# Nanobody designs against a RelE/ParE family toxin

The target is a bacterial type II toxin-antitoxin system toxin of the RelE/ParE family.

Target sequence: MSLPVRTTRESDEQIRQIDDWWRTNRPTAPDLFLHELTTAFEIIGDAPYIGRAYRRSPIPATRRFLLAACRYHVYYVPQTSDVIVLAVWHARRGAGPPLRVS

Starting nanobody, numbered sequentially along the chain: QVQLVESGGGLVQAGGSLRLSCAASGFTISNKAMHWYRQAPGKEREWVAAISGGNDNTHYADSVKGRFTISRDNAKNTVYLQMNSLKPEDTAVYYCNVKLETGRGERVSYWGQGTQVTVSS

Every structure and outcome here reflects how a prediction model sees the interface, and none is a laboratory measurement.

## Design 1: A33N/S52H

A33N/S52H underperforms the starting nanobody in silico by a wide margin. In the starting complex, binder Ala33 in CDR1 and Ser52 in CDR2 both rest against Thr39 on a target helix, and Ser52 also hydrogen-bonds to target Glu36. The variant has no reliable binding pose. Larger side chains may crowd the helix, though the effects of the two swaps cannot be separated.

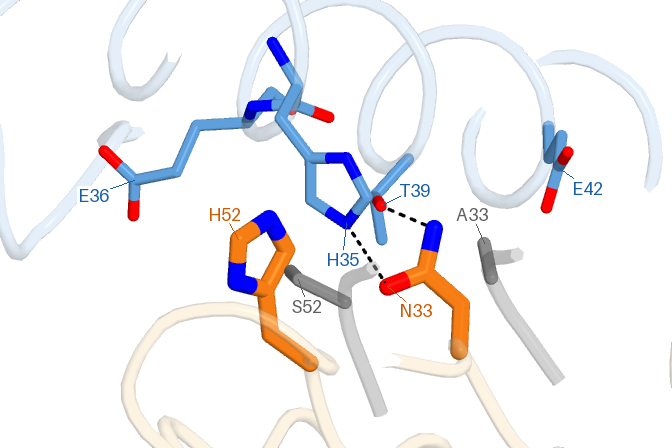
S52H and A33N, with old side chains in gray, new ones in orange, and target His35, Glu36, Thr39 and Glu42 in blue. Only one of the repeated predictions is pictured each time, with dashes for its possible hydrogen bonds; the text counts only contacts that most of the models share.

## Design 2: N55G

With N55G, the nanobody outperforms the starting sequence in silico. Asn55 in CDR2 lies against target Leu32, whereas glycine makes no lasting contact, so the contacts alone do not explain the gain. A polar amide may be a poor partner for leucine, or glycine may ease the loop's turn. This design becomes the running best.

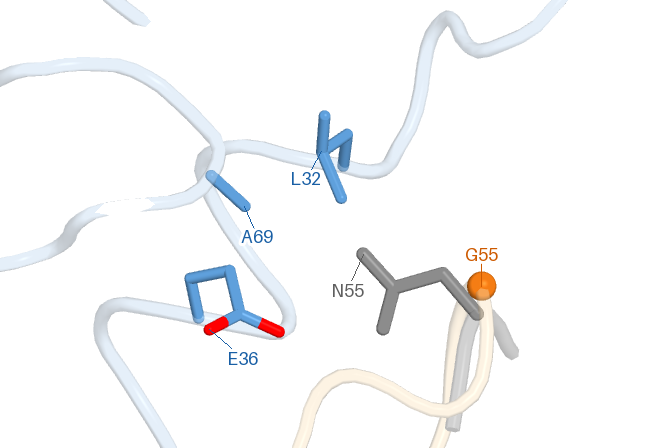
N55G near target Leu32, Glu36 and Ala69.

## Design 3: A50G/S52D

The CDR2 pair A50G/S52D badly underperforms the running best in silico. Binder Ala50 normally touches target Ile43, and Ser52 hydrogen-bonds to target Glu36. The variant cannot be placed with confidence. Glycine removes a nonpolar methyl group and aspartate would bring negative charge close to a glutamate, so either swap could be responsible.

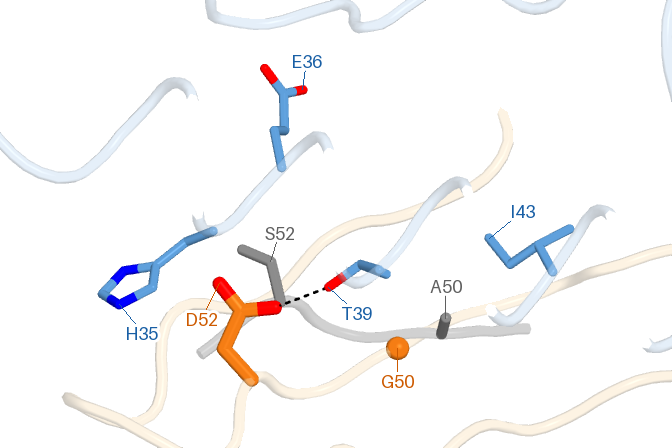
S52D and A50G with target His35, Glu36, Thr39 and Ile43.

## Design 4: H35R/G54Y

In silico, H35R/G54Y underperforms the running best severely. The binder's His35 in CDR1 hydrogen-bonds to target Glu42, while Gly54 in CDR2 only grazes the target's own His35. No dependable pose emerges after the swaps. Arginine could in principle pair with glutamate, but its length, or the tyrosine ring added to the loop, may not fit.

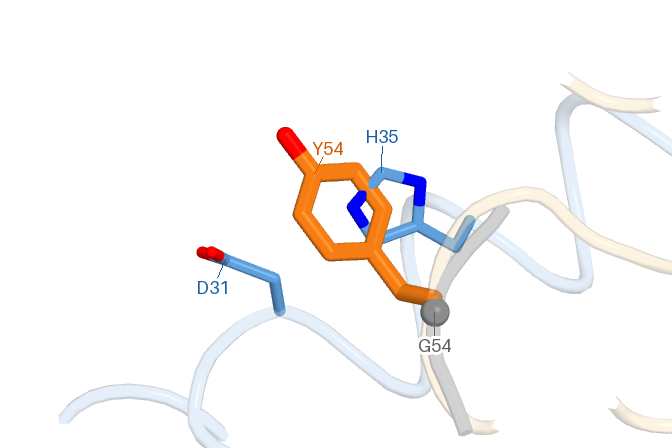
G54Y near target Asp31 and His35, with the variant overlaid on the earlier design's pose.

## Design 5: A50L/H59F

A50L/H59F also underperforms heavily in silico. Both CDR2 positions touch target Ile43 in the running best, and binder His59 additionally meets Phe65 on a target strand and hydrogen-bonds to target Glu36. The variant's placement is uncertain. More hydrophobic side chains look suited to this patch, but leucine needs extra room and phenylalanine cannot make that hydrogen bond.

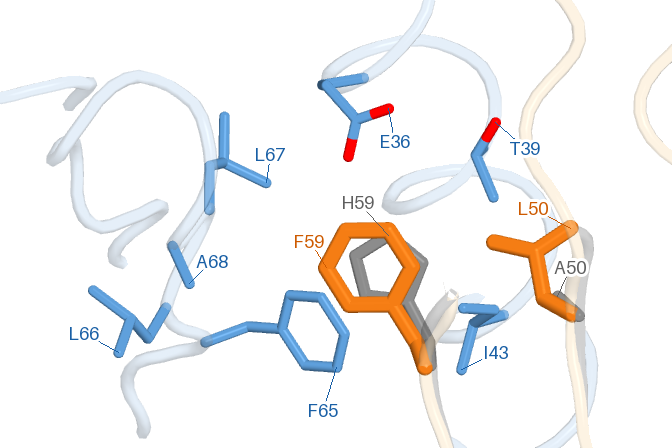
H59F and A50L overlaid on the earlier design's pose, with target residues including Glu36, Thr39, Ile43 and Phe65.

## Design 6: A50Y

On its own, A50Y greatly underperforms the running best in silico. The small contact between binder Ala50 and target Ile43 gives way to a complex with no trustworthy pose. This time the loss belongs to a single position, and the likely reading is that the space against Ile43 holds a methyl group but not an aromatic ring.

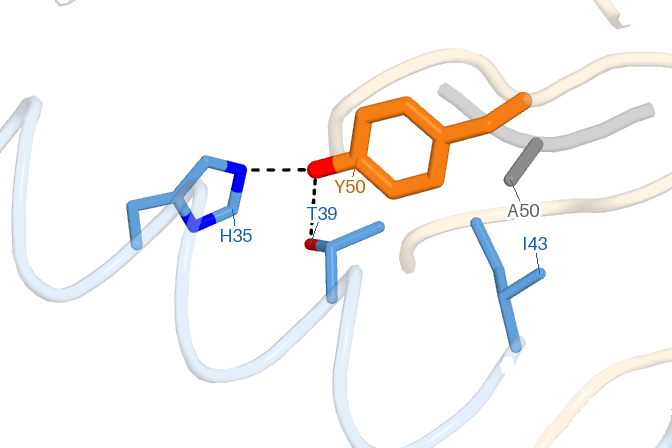
A50Y facing target His35, Thr39 and Ile43.

## Design 7: T102R

T102R performs about the same as the running best in silico. Neither threonine nor arginine at this CDR3 position keeps in contact with the target. A hydrogen bond appears elsewhere, from the backbone of binder Gly54 to target His35, without improving the outcome. The added charge seems too remote to help, and the swap is not kept.

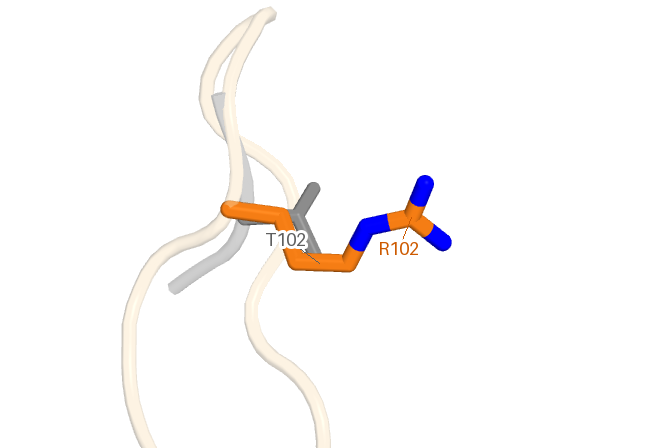
T102R, with no target residue close enough to be drawn.

## Design 8: N57A/E101S

The in silico result for N57A/E101S is level with the running best. Binder Asn57 in CDR2 hydrogen-bonds to target Glu36 and leans on both Glu36 and Ala69; alanine only leans on Glu36. Binder Ser52 loses its hydrogen bond to Glu36 too, while CDR3 position 101 stays out of contact. These bonds therefore appear dispensable in this setting, unless something else offsets their loss. Neither swap is carried forward.

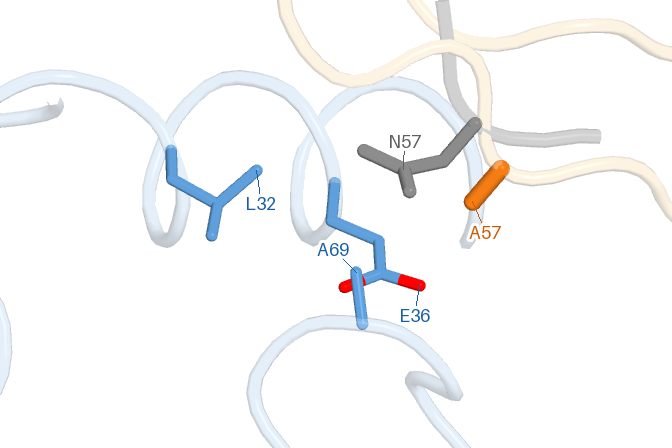
N57A beside target Leu32, Glu36 and Ala69.

## Design 9: D56G/N57S/K99R

D56G/N57S/K99R outperforms the running best in silico. In CDR2, Asp56 has no lasting contact, and its glycine replacement brushes target Glu36. Ser57 keeps the hydrogen bond to Glu36 while giving up asparagine's packing against Glu36 and Ala69. In CDR3, Arg99 does what lysine did, lying along target Glu42 and forming a salt bridge with target Asp46.

Removing a negative charge near an acidic surface may help, as may a smaller residue at 57 or arginine's broader charged group. No swap can be credited alone, and all three enter the new running best.

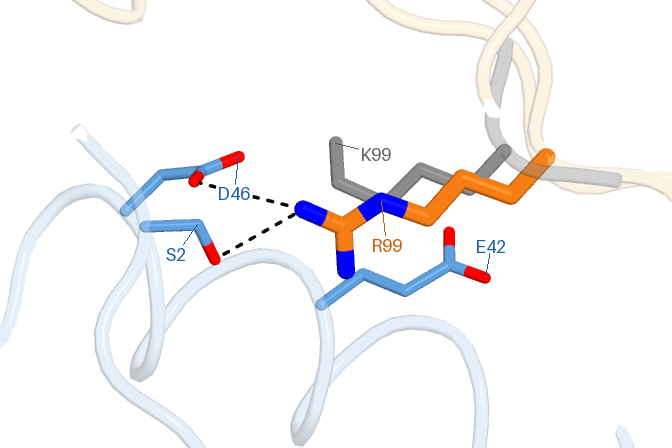
K99R with target Ser2, Glu42 and Asp46.

## Design 10: R104G

R104G neither outperforms nor underperforms the running best in silico. This CDR3 position makes no sustained contact as arginine or as glycine, which suggests that its charge contributes little to the interface. The running best retains Arg104.

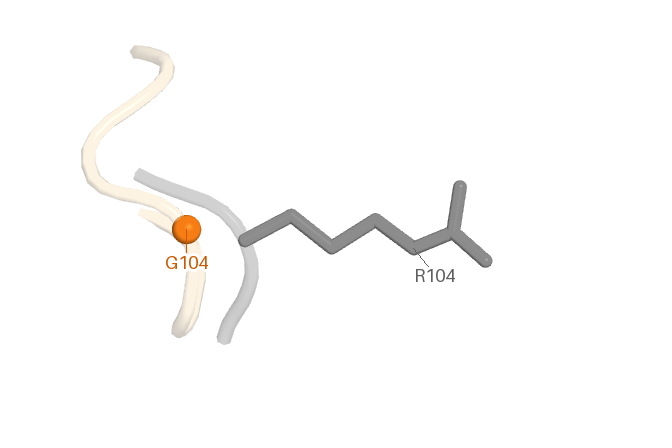
R104G, which has no target residue near enough to show.

## Design 11: S57F

The single swap S57F underperforms sharply in silico. Binder Ser57 hydrogen-bonds to target Glu36, whereas phenylalanine presses against Glu36 and Ala69 without that bond. Since alanine was tolerated here in an earlier design, the missing bond is probably not the whole explanation. A bulky nonpolar ring beside the carboxylate is the more plausible problem.

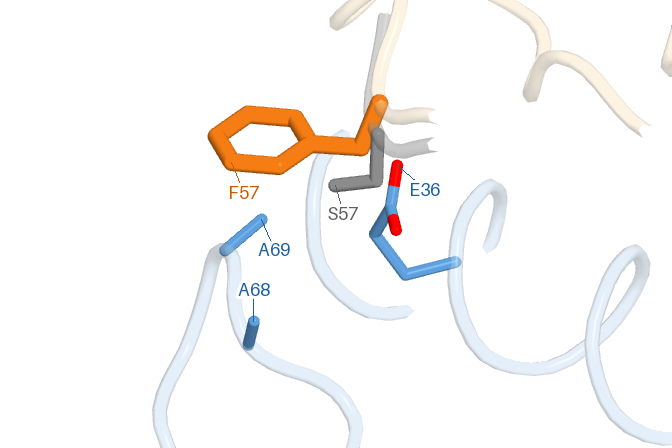
S57F next to target Glu36, Ala68 and Ala69.

## Design 12: K32N/G55F

K32N/G55F outperforms the running best in silico. Binder position 32 in CDR1 has no stable contact before or after. Gly55, which by now skims target Leu32 and Glu36, becomes a phenylalanine that settles against Leu32 and Ala69.

Covering these nonpolar side chains is a plausible source of the gain, and it fits the idea that the original asparagine was a poor chemical match. A contribution from K32N cannot be excluded. Both swaps join the running best.

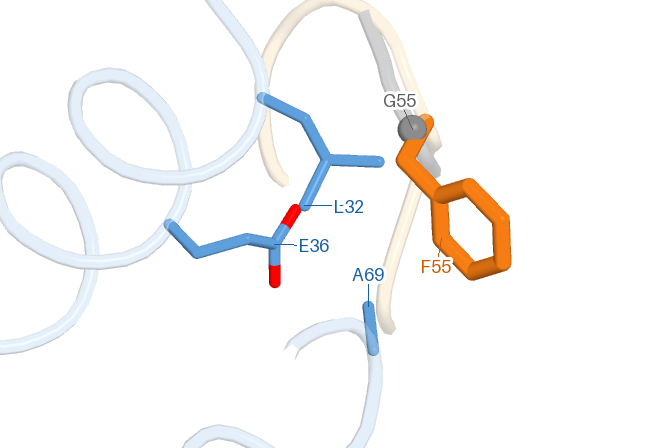
G55F with target Leu32, Glu36 and Ala69.

## Design 13: F55L/R99H/R107V

Together, F55L/R99H/R107V underperform the running best in silico by a long way. In the running best, binder Phe55 covers target Leu32 and Ala69, Arg99 now forms salt bridges with target Glu42 and Asp46, and Arg107 in CDR3 also pairs with Glu42. The variant lacks a credible pose. Trading the arginines for a mostly neutral histidine and a valine probably leaves those acids without their charged partners, although the smaller residue at 55 may also count.

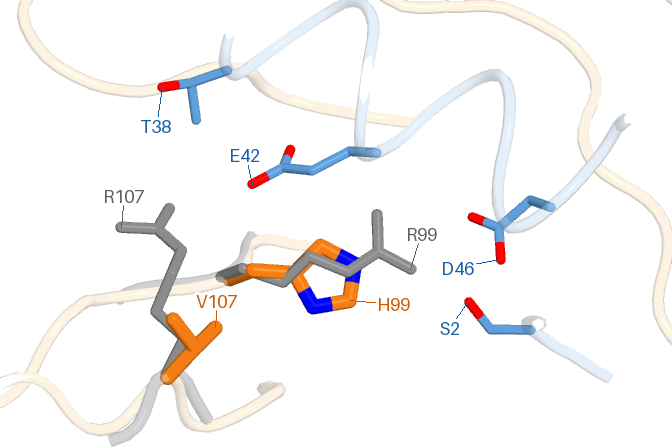
R99H and R107V overlaid on the earlier design's pose, near target Ser2, Thr38, Glu42 and Asp46.

## Design 14: S52N

In silico, S52N underperforms by a large margin. Binder Ser52 hydrogen-bonds to target Glu36 and touches Thr39, and asparagine both hydrogen-bonds to and packs against each of them. The richer contacts do not account for the loss. Fitting a larger side chain so close to the helix may disturb the rest of the interface.

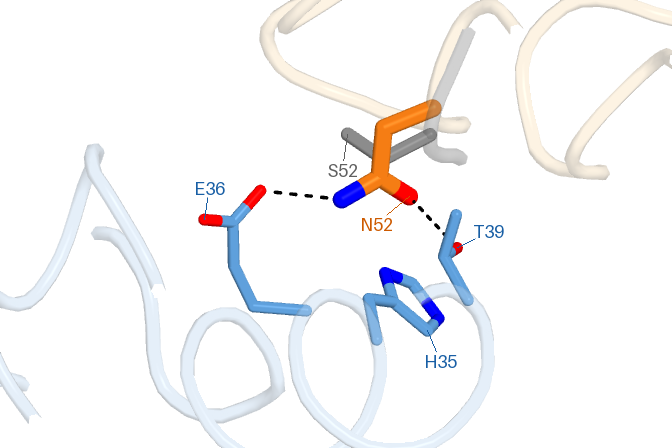
S52N against target His35, Glu36 and Thr39.

## Design 15: H35I/S52L/F55V

H35I/S52L/F55V strongly underperforms the running best in silico. The swaps remove the groups through which binder His35 bonds to target Glu42 and binder Ser52 to target Glu36, along with the ring that covers target Leu32 and Ala69. The resulting pose is unreliable. Nonpolar side chains facing acids are a likely liability, as is extra bulk at 52, but no single cause is isolated.

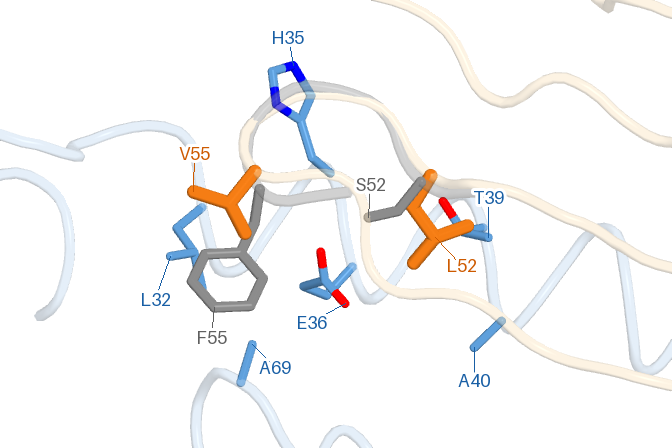
S52L and F55V overlaid on the earlier design's pose, with target residues including Leu32, Glu36, Thr39 and Ala69.

## Design 16: N31Q/A33K/R99Y

For N31Q/A33K/R99Y, the outcome is marked underperformance in silico. Beforehand, binder Asn31 in CDR1 makes glancing contact with target His35, Ala33 sits on target Thr39, and Arg99 pairs with target Glu42 and Asp46. Afterward, no orientation is predicted with confidence. Lysine may be too long for the alanine's place and tyrosine cannot form salt bridges, though the blame cannot be divided among the swaps.

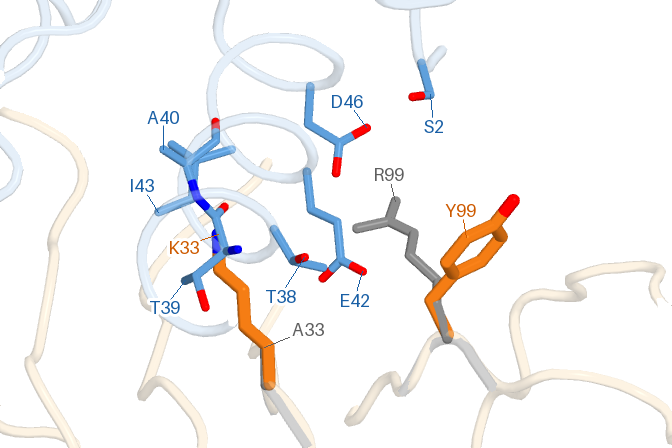
R99Y and A33K overlaid on the earlier design's pose, with target residues including Thr39, Glu42, Ile43 and Asp46.

## Design 17: G54S/F55W/S57D

The CDR2 combination G54S/F55W/S57D underperforms steeply in silico. Ser54 turns a faint touch on target His35 into packing and a hydrogen bond. Trp55 still meets target Leu32 but loses phenylalanine's contact with Ala69. Asp57 lies against target Glu36 and Ala69 and bonds to the Ala69 backbone, but replaces serine's hydrogen bond to Glu36 with a close approach of like charges. That repulsion may outweigh the new bonds, though the other swaps could contribute.

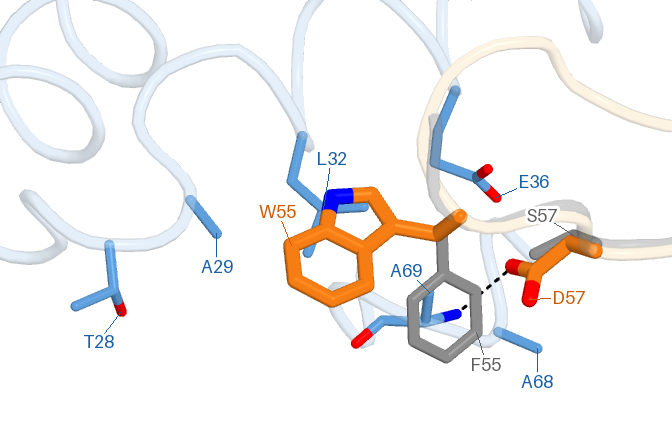
F55W and S57D among target residues including Leu32, Glu36, Ala68 and Ala69.

## Design 18: S52G

S52G underperforms the running best in silico, though less severely than S52N. Without the serine side chain, binder position 52 loses its hydrogen bond to target Glu36 and hardly reaches Thr39. Serine seems to be the size this spot accommodates: glycine leaves it underfilled, while every design with a larger residue here does much worse.

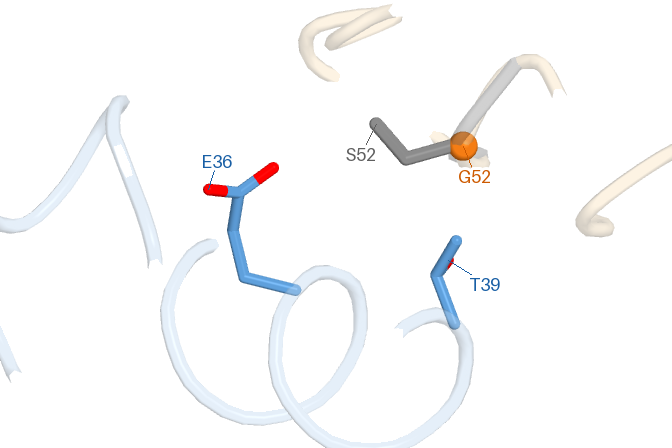
S52G near target Glu36 and Thr39.

## Design 19: F55G/S57L

F55G/S57L underperforms the running best in silico to a large degree. Glycine at binder position 55 gives up the packing on target Leu32 and Ala69. Leu57 lies against target Glu36 and Ala69 in place of serine's hydrogen bond, much as phenylalanine did. Nonpolar bulk at 57 is again a suspect, possibly compounded by the loss of the ring at 55.

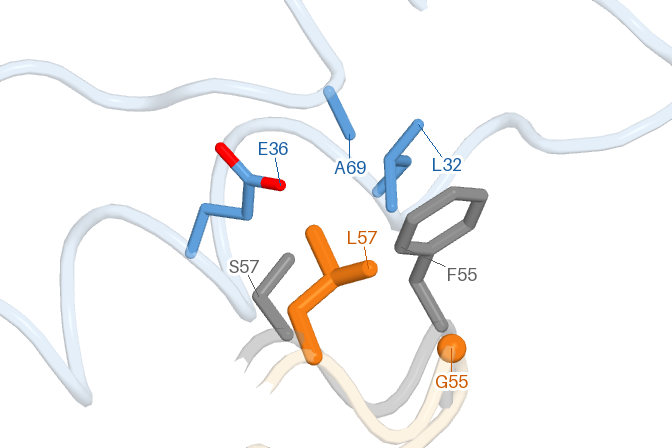
S57L and F55G with target Leu32, Glu36 and Ala69.

## The final design

The best overall is design 12, which far outperforms the starting nanobody in silico and has a confidently predicted interface. Relative to the start, it carries K32N/N55F/D56G/N57S/K99R.

Final sequence: QVQLVESGGGLVQAGGSLRLSCAASGFTISNNAMHWYRQAPGKEREWVAAISGGFGSTHYADSVKGRFTISRDNAKNTVYLQMNSLKPEDTAVYYCNVRLETGRGERVSYWGQGTQVTVSS

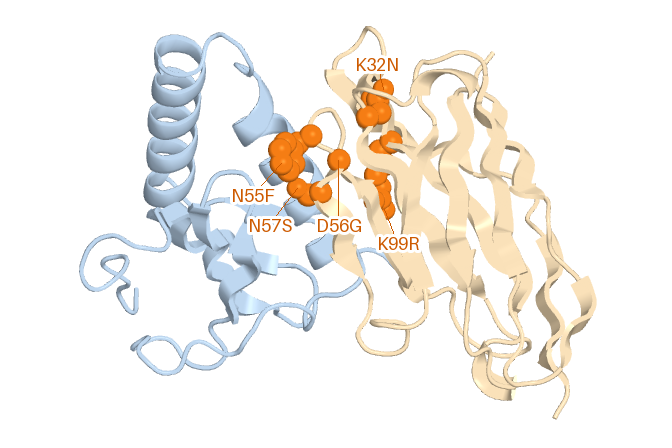
The whole final complex, with the target in pale blue, the binder in pale orange and side chains that differ from the start as orange spheres.

## What this target wants from a binder

The predictions favor positive charges and hydrogen-bond donors opposite the acidic residues of the target's helical face. Binder Arg99 pairs with target Glu42 and Asp46, Arg107 pairs with Glu42, and binder His35 hydrogen-bonds to Glu42. Framework Tyr37 bonds to Asp46, while framework Trp47 covers target Ile43, Asp46, Ala47 and Ile50; neither framework position was varied.

Where the binder lies close to the helix, small side chains are preferred: Ala33 on target Thr39, Ala50 on Ile43, and Ser52 and Ser57 at Glu36. Single swaps support this at 50, 52 and 57, while the evidence at 33 comes only from combinations. Larger rings have a place on either side, with binder His59 on target Ile43 and Phe65, and Phe55 on target Leu32 and Ala69.

The predictions argue against bulk at binder positions 50, 52 and 57, glycine at 52, acidic side chains facing target Glu36, and removing the partners of target Glu42 and Asp46. Swaps at binder positions 102 and 104, away from the interface, make little difference. Extra contacts alone do not ensure a better predicted design: the size and charge of the side chain also have to suit the site.